A surface of exposed strands and loops poses an awkward chemical problem: a binder has to cover its hydrophobic patches while replacing the hydrogen bonds that its polar groups would otherwise make with water. The target here was a Streptococcus beta-galactosidase, possibly just one domain of it, and the binder was an 84-residue miniprotein.

Target sequence: MIVTQLQDVGHYRGLHPYLDQAIDFLLTQDMSSLGSGQYLINEDKVFCFVQENQLNQELDERFEYHERYADIHLLLAGQELVRYGQIVEEVVQDYDETNDIGFVRCHLTTPIHLTEGSLAIFLPNEPHQPNLYDQAGESVRKCVVKVLMY

Starting design: GLSEEELERIREVIVEVLRENPDARMLELTRLINERLRERGIENVEVFYQFQPGDPDLRAMVKSGDFEKEYEIDGDELYPLPNR

All structures and binding outcomes below were computed, and none was measured. Each design was built from the incumbent, the best design up to that point, and compared with it.

In the variant with glycine in place of Pro53, predicted recognition of the target was poorer. The proline had rested against the target's His73 and Pro130. Glycine instead made a backbone hydrogen bond to the target's Asn131, while binder Thr30 and Tyr49 lost their bonds to target Gln38. Removing the ring probably cost both packing and loop rigidity.

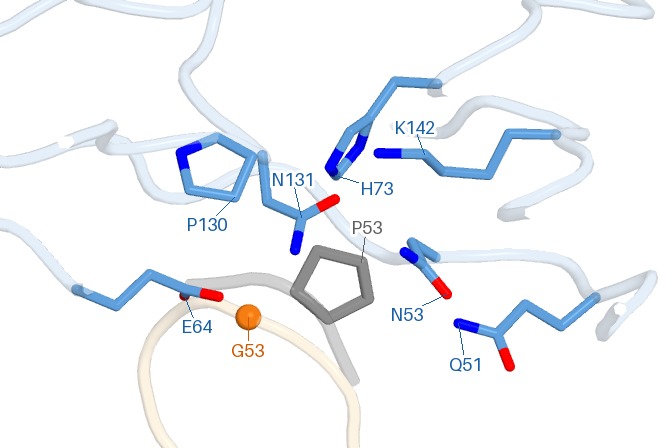
Glycine in place of Pro53 near target His73, Pro130 and Asn131, with the old side chain gray, the new one orange and target residues blue. In every panel, a dashed line is a polar contact in that particular model; a bond that most other predictions lack is treated as absent in the text.

From what the model said, glutamine in place of Pro53 with phenylalanine in place of Pro56 likely diminished binding greatly. Pro56 had lain against the target's Arg62 and Phe103. No reliable pose emerged, perhaps because the loop had lost both of its stiffening prolines.

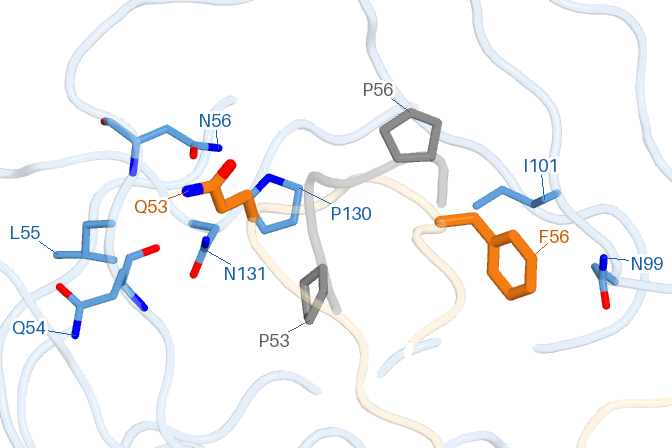
Glutamine at 53 and phenylalanine at 56, overlaid on the earlier pose near target Ile101, Pro130 and Asn131.

With aspartate in place of Leu27, phenylalanine in place of Pro53 and alanine in place of Gly54, binding was presumably much reduced. The model could not place this binder with confidence. Leu27 had touched the target's Leu40, Asp44 and Phe47, an unpromising home for a negative charge, though the loop mutations could equally have been responsible.

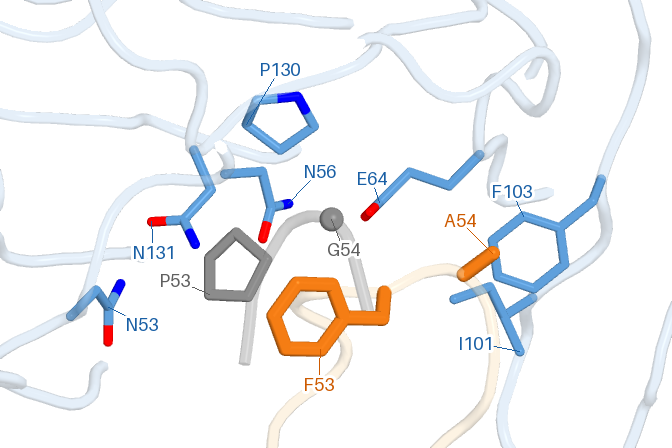
Phenylalanine at 53 and alanine at 54, overlaid on the earlier pose near target Glu64, Phe103 and Pro130.

The next design had phenylalanine in place of Gln50, methionine in place of Phe51 and glutamine in place of Met61. The predicted outcome was a steep decline, with no dependable pose. Phenylalanine could not reproduce Gln50's hydrogen bond to target Gln38, but the side chains facing target Asn99, Ile101 and Ser36 had changed too.

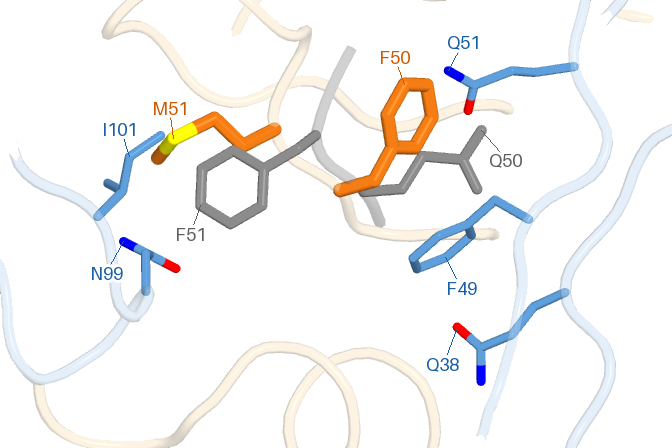
Phenylalanine at 50 and methionine at 51 near target Gln38, Phe49 and Ile101.

In the variant with asparagine in place of Met26, isoleucine in place of Pro53 and leucine in place of Arg84, computed recognition was far poorer. Met26 had covered the target's Phe47 and Phe49, which a small amide would suit less well, and Arg84 had bonded to the backbone of target Glu52. The pose was too uncertain to assign blame.

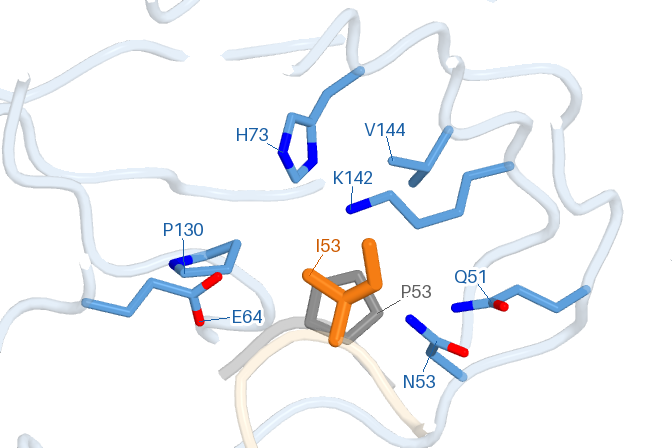
Isoleucine in place of Pro53 near target His73 and Pro130.

According to the model, tyrosine in place of Phe48, histidine in place of Phe51 and leucine in place of Met61 likely enhanced binding. Tyr48 still lay on the target's Gly37 and Gln38, and Leu61 on its Ser36. His51 kept the backbone bond to target Gln51 and the contact with Ile101, but no longer packed against Asn99. Such similar contacts did not explain the gain. This design became the incumbent, with all three mutations.

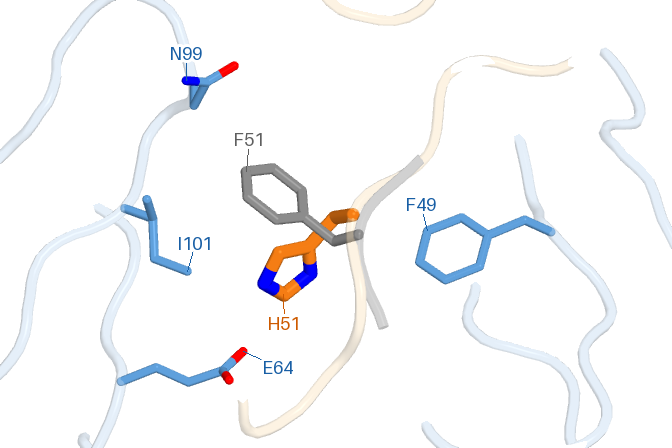
Histidine in place of Phe51 near target Phe49, Glu64, Asn99 and Ile101.

With isoleucine in place of Leu61, binding was presumably sharply reduced. The residue lost its contact with target Ser36, and binder Thr30 came away from target Gln38. Leucine and isoleucine are isomers, so shape was the likely cause: isoleucine branches next to the backbone, whereas leucine and methionine carry their bulk farther out.

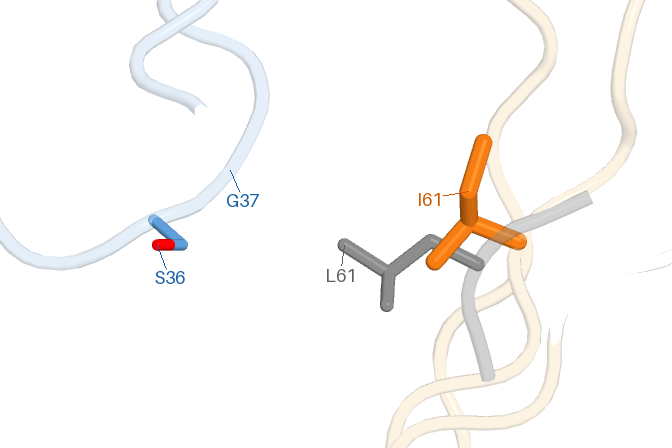
Isoleucine in place of Leu61 beside target Ser36 and Gly37.

The binder then received tyrosine in place of Asp23, histidine in place of Tyr49 and threonine in place of Glu68. The modelled result was a large decline. Positions 23 and 68 had been peripheral, but position 49 lost its backbone bond to target Gln38, and His51 lost its own to target Gln51. The binder's strand may have slipped out of alignment.

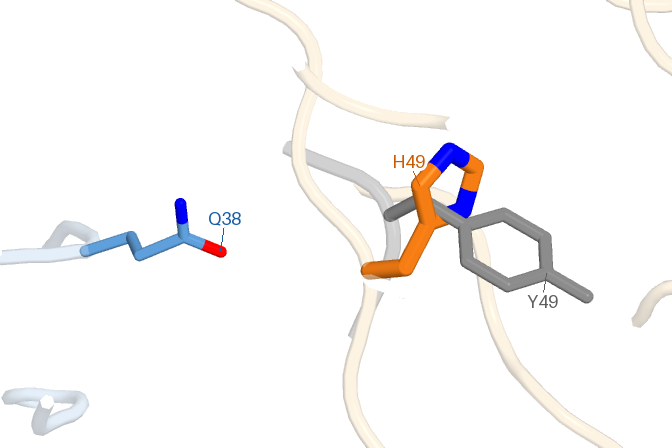
Histidine in place of Tyr49 beside target Gln38.

In the variant with glutamine in place of Tyr48, predicted recognition was far poorer, and no trustworthy pose remained. Glycine leaves its backbone exposed, so the flat ring had probably fitted over target Gly37 and the adjoining Gln38 in a way that a flexible amide could not.

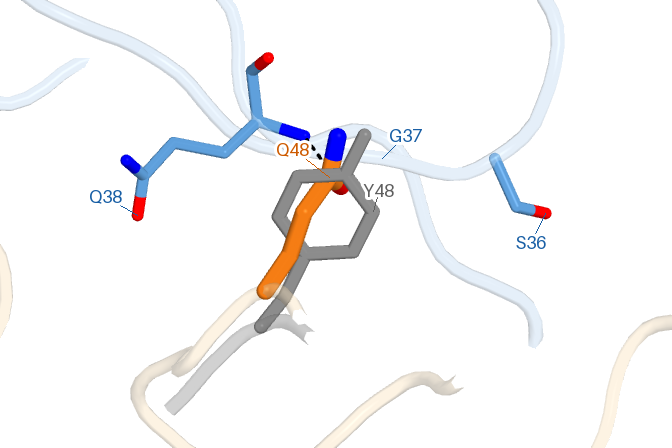
Glutamine in place of Tyr48 near target Ser36, Gly37 and Gln38.

By the model's account, valine in place of Tyr48 with valine in place of Gly54 likely weakened binding considerably. Val48 still reached target Gly37 and Gln38, and added Phe49, yet binder Thr30 and Tyr49 lost their bonds to Gln38. Val54 exchanged a backbone bond to target Glu64 for contact with Pro130. The added packing apparently did not repay the lost hydrogen bonds.

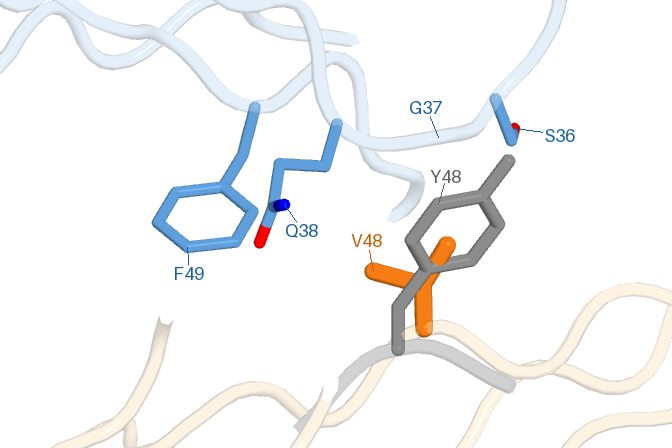
Valine in place of Tyr48 near target Gly37, Gln38 and Phe49.

With isoleucine in place of Pro53 and methionine in place of Arg84, expected binding was greatly reduced. In the incumbent, Pro53 touched the target's Phe49, His73 and Pro130, and Arg84 its Glu52. The variant had no convincing pose, which again hinted at a need for proline without isolating it.

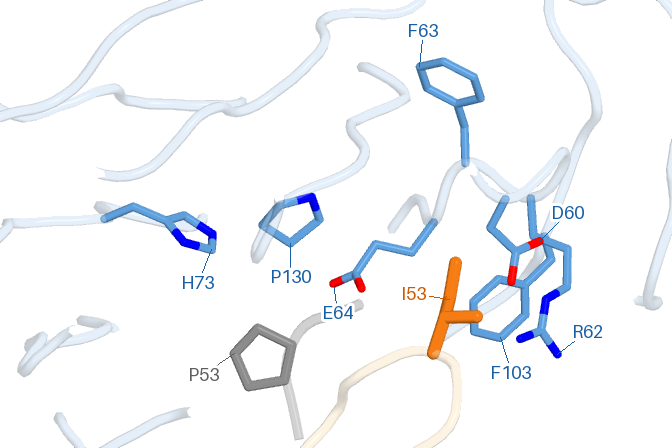
Isoleucine in place of Pro53, overlaid on the earlier pose near target Glu64, His73 and Pro130.

Another design carried histidine in place of Arg25, phenylalanine in place of Leu27 and tyrosine in place of Asp55. The computed outcome was a severe decline, without a settled pose. Arg25 had sat near the like-charged target Arg68, but any relief of that repulsion was evidently outweighed, perhaps by losing its packing on target Thr98 or by the bulkier rings at 27 and 55.

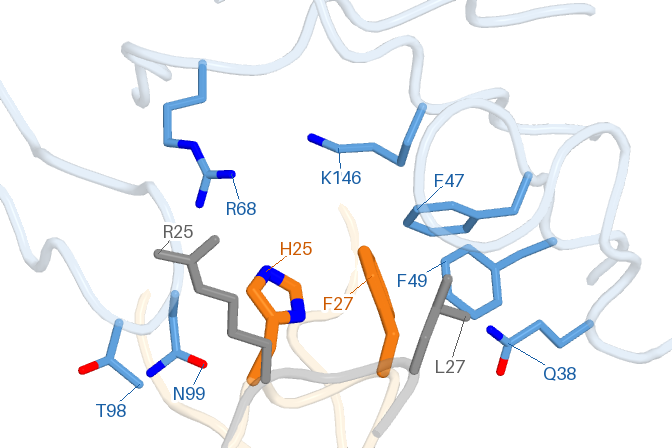
Histidine at 25 and phenylalanine at 27 near target Phe47, Arg68 and Thr98.

In the variant with asparagine in place of Leu58, predicted recognition was better. Both residues only grazed target Asn99. Elsewhere, binder Gln50 and His51 gained packing on target Phe49, and binder Arg59 bonded to the backbone of target Glu52. The effect looked indirect, possibly a resettling of the loop. Asn58 was carried forward in the new incumbent.

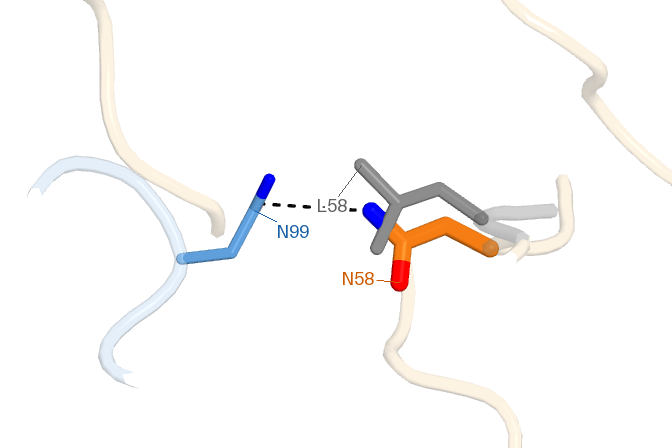
Asparagine in place of Leu58 beside target Asn99.

The model suggested that lysine in place of Asp23, phenylalanine in place of Tyr48 and glutamate in place of Gln50 likely diminished binding. Contacts at 23 and 48 were unchanged. Gln50 had bonded to the backbone of target Gly37 and packed on its Gln38 and Phe49, whereas glutamate only brushed the surface, making it the leading suspect.

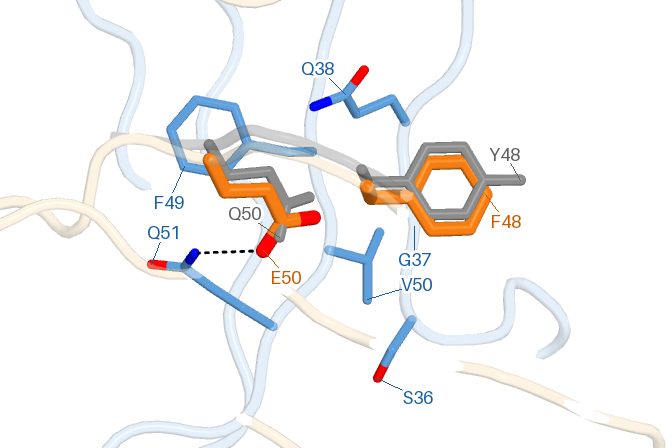
Phenylalanine at 48 and glutamate at 50 near target Gly37, Gln38, Phe49 and Gln51.

With phenylalanine in place of Leu27, leucine in place of Tyr49 and glutamate in place of Gln50, binding was presumably much reduced. Phe27 touched target Glu43 instead of Phe47, and binder Met26 also left Phe47. Binder positions 30, 49 and 50 all lost hydrogen bonds to target Gly37 or Gln38, suggesting that helix and strand had both shifted.

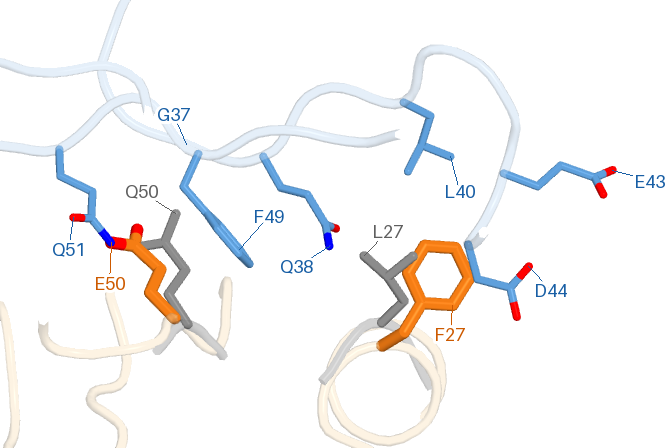
Phenylalanine at 27 and glutamate at 50 near target Gln38, Leu40, Glu43 and Asp44.

The binder was next given isoleucine in place of Met26, tyrosine in place of Thr30 and serine in place of Leu61. The predicted outcome was a large decline, and placement was unreliable. Tyrosine may have been too big for Thr30's spot against target Gln38, or serine too short to reach target Ser36.

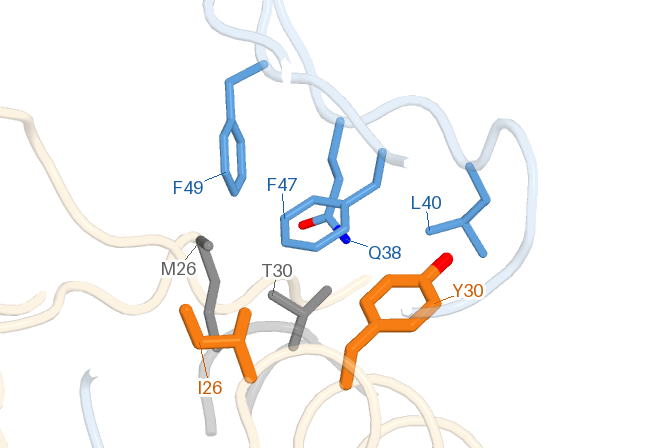
Isoleucine at 26 and tyrosine at 30 near target Gln38, Leu40, Phe47 and Phe49.

In the variant with only glutamate in place of Gln50, modelled recognition was poorer. Glutamate touched target Gln38 and bonded to target Gln51, but lost the backbone bond to Gly37 and the packing on Phe49. The two side chains are nearly the same size, so the likely cost was burying a charge and losing the amide's hydrogen-bond donor.

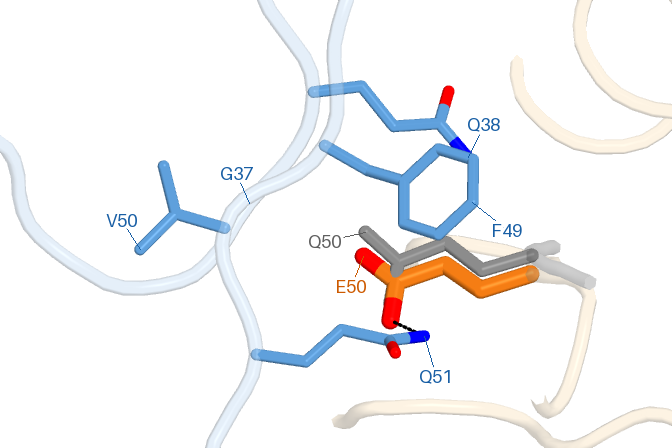
Glutamate in place of Gln50 near target Gly37, Gln38, Phe49 and Gln51.

From the model's estimate, methionine in place of Arg59 with tyrosine in place of Glu70 likely enhanced binding. Arg59 had bonded to target Glu52 and Asn53, while methionine packed on target Gln51. Glu70 had hardly reached the target, but tyrosine lay against its Gln51 and bonded to its Ser36 and the backbone of Glu52. The pair plausibly added packing while keeping that backbone satisfied, and both entered the incumbent.

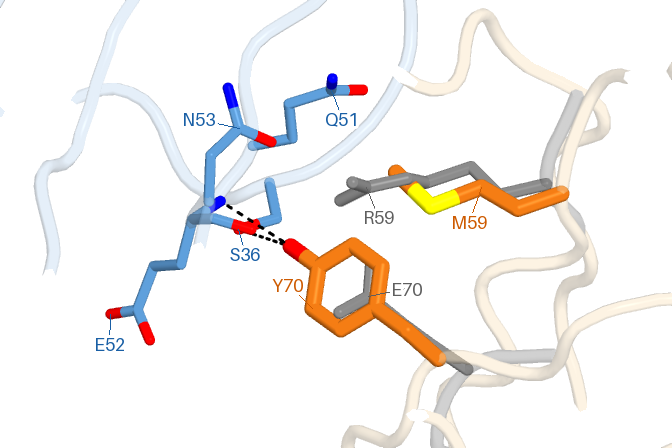
Methionine at 59 and tyrosine at 70 near target Ser36, Gln51, Glu52 and Asn53.

With serine in place of Val15, isoleucine in place of Met26 and phenylalanine in place of Tyr48, binding was presumably maintained at about the same level. Position 15 lay away from the interface, Ile26 gave up packing on target Phe49, and Phe48 kept the ring contacts. Binder Asn58 gained a bond to target Asn99 while Gln50 lost bonds, so gains and losses may have cancelled. The incumbent stayed.

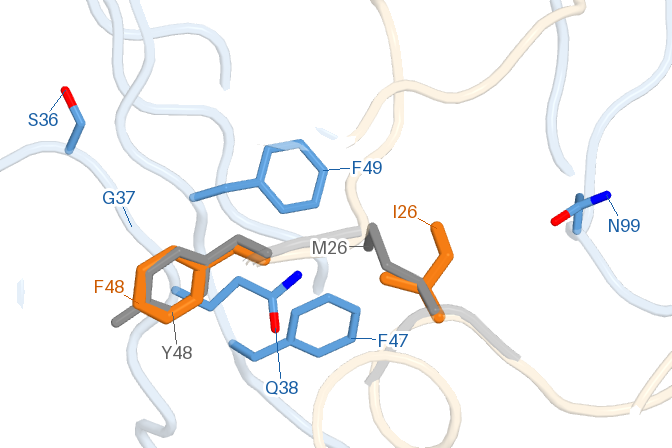
Isoleucine at 26 and phenylalanine at 48 near target Gly37, Gln38, Phe47 and Phe49.

The best design overall therefore carried Tyr48, His51, Asn58, Met59, Leu61 and Tyr70. It had a confidently modelled interface and was predicted to bind far better than the start.

Final design: GLSEEELERIREVIVEVLRENPDARMLELTRLINERLRERGIENVEVYYQHQPGDPDNMALVKSGDFEKYYEIDGDELYPLPNR

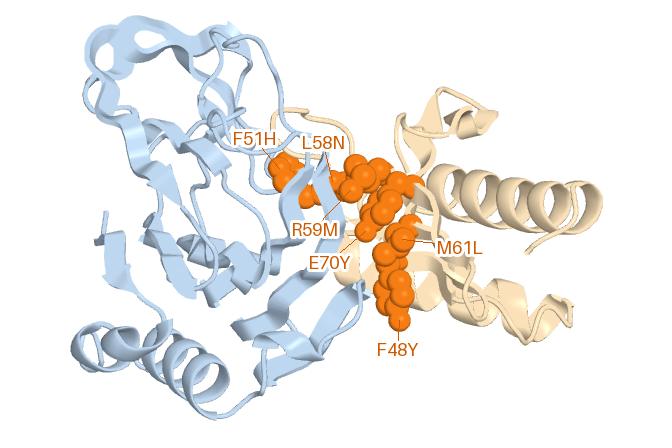
The final complex, with the target pale blue, the binder pale orange and side chains that differ from the start shown as orange spheres.

For this target, the predictions favored a binder anchored on its Ser36, Gly37 and Gln38. That meant an aromatic ring at binder position 48, a neutral amide at 50, leucine or methionine at 61, and intact hydrogen bonds from Thr30 and the Tyr49 backbone to target Gln38. Binder Leu27 covered the hydrophobic patch at target Leu40 and Phe47, and the His51 backbone bonded to target Gln51. Met59 and Tyr70 together were favored around that same glutamine, as was asparagine over leucine at 58.

The predictions argued against glutamate at 50, isoleucine at 61, glutamine at 48 and glycine at 53. Every design that altered the binder's Pro53, Gly54, Pro56 or Leu27 had poorer predicted binding, so those seemed best left alone, although most of that evidence came from combined mutations.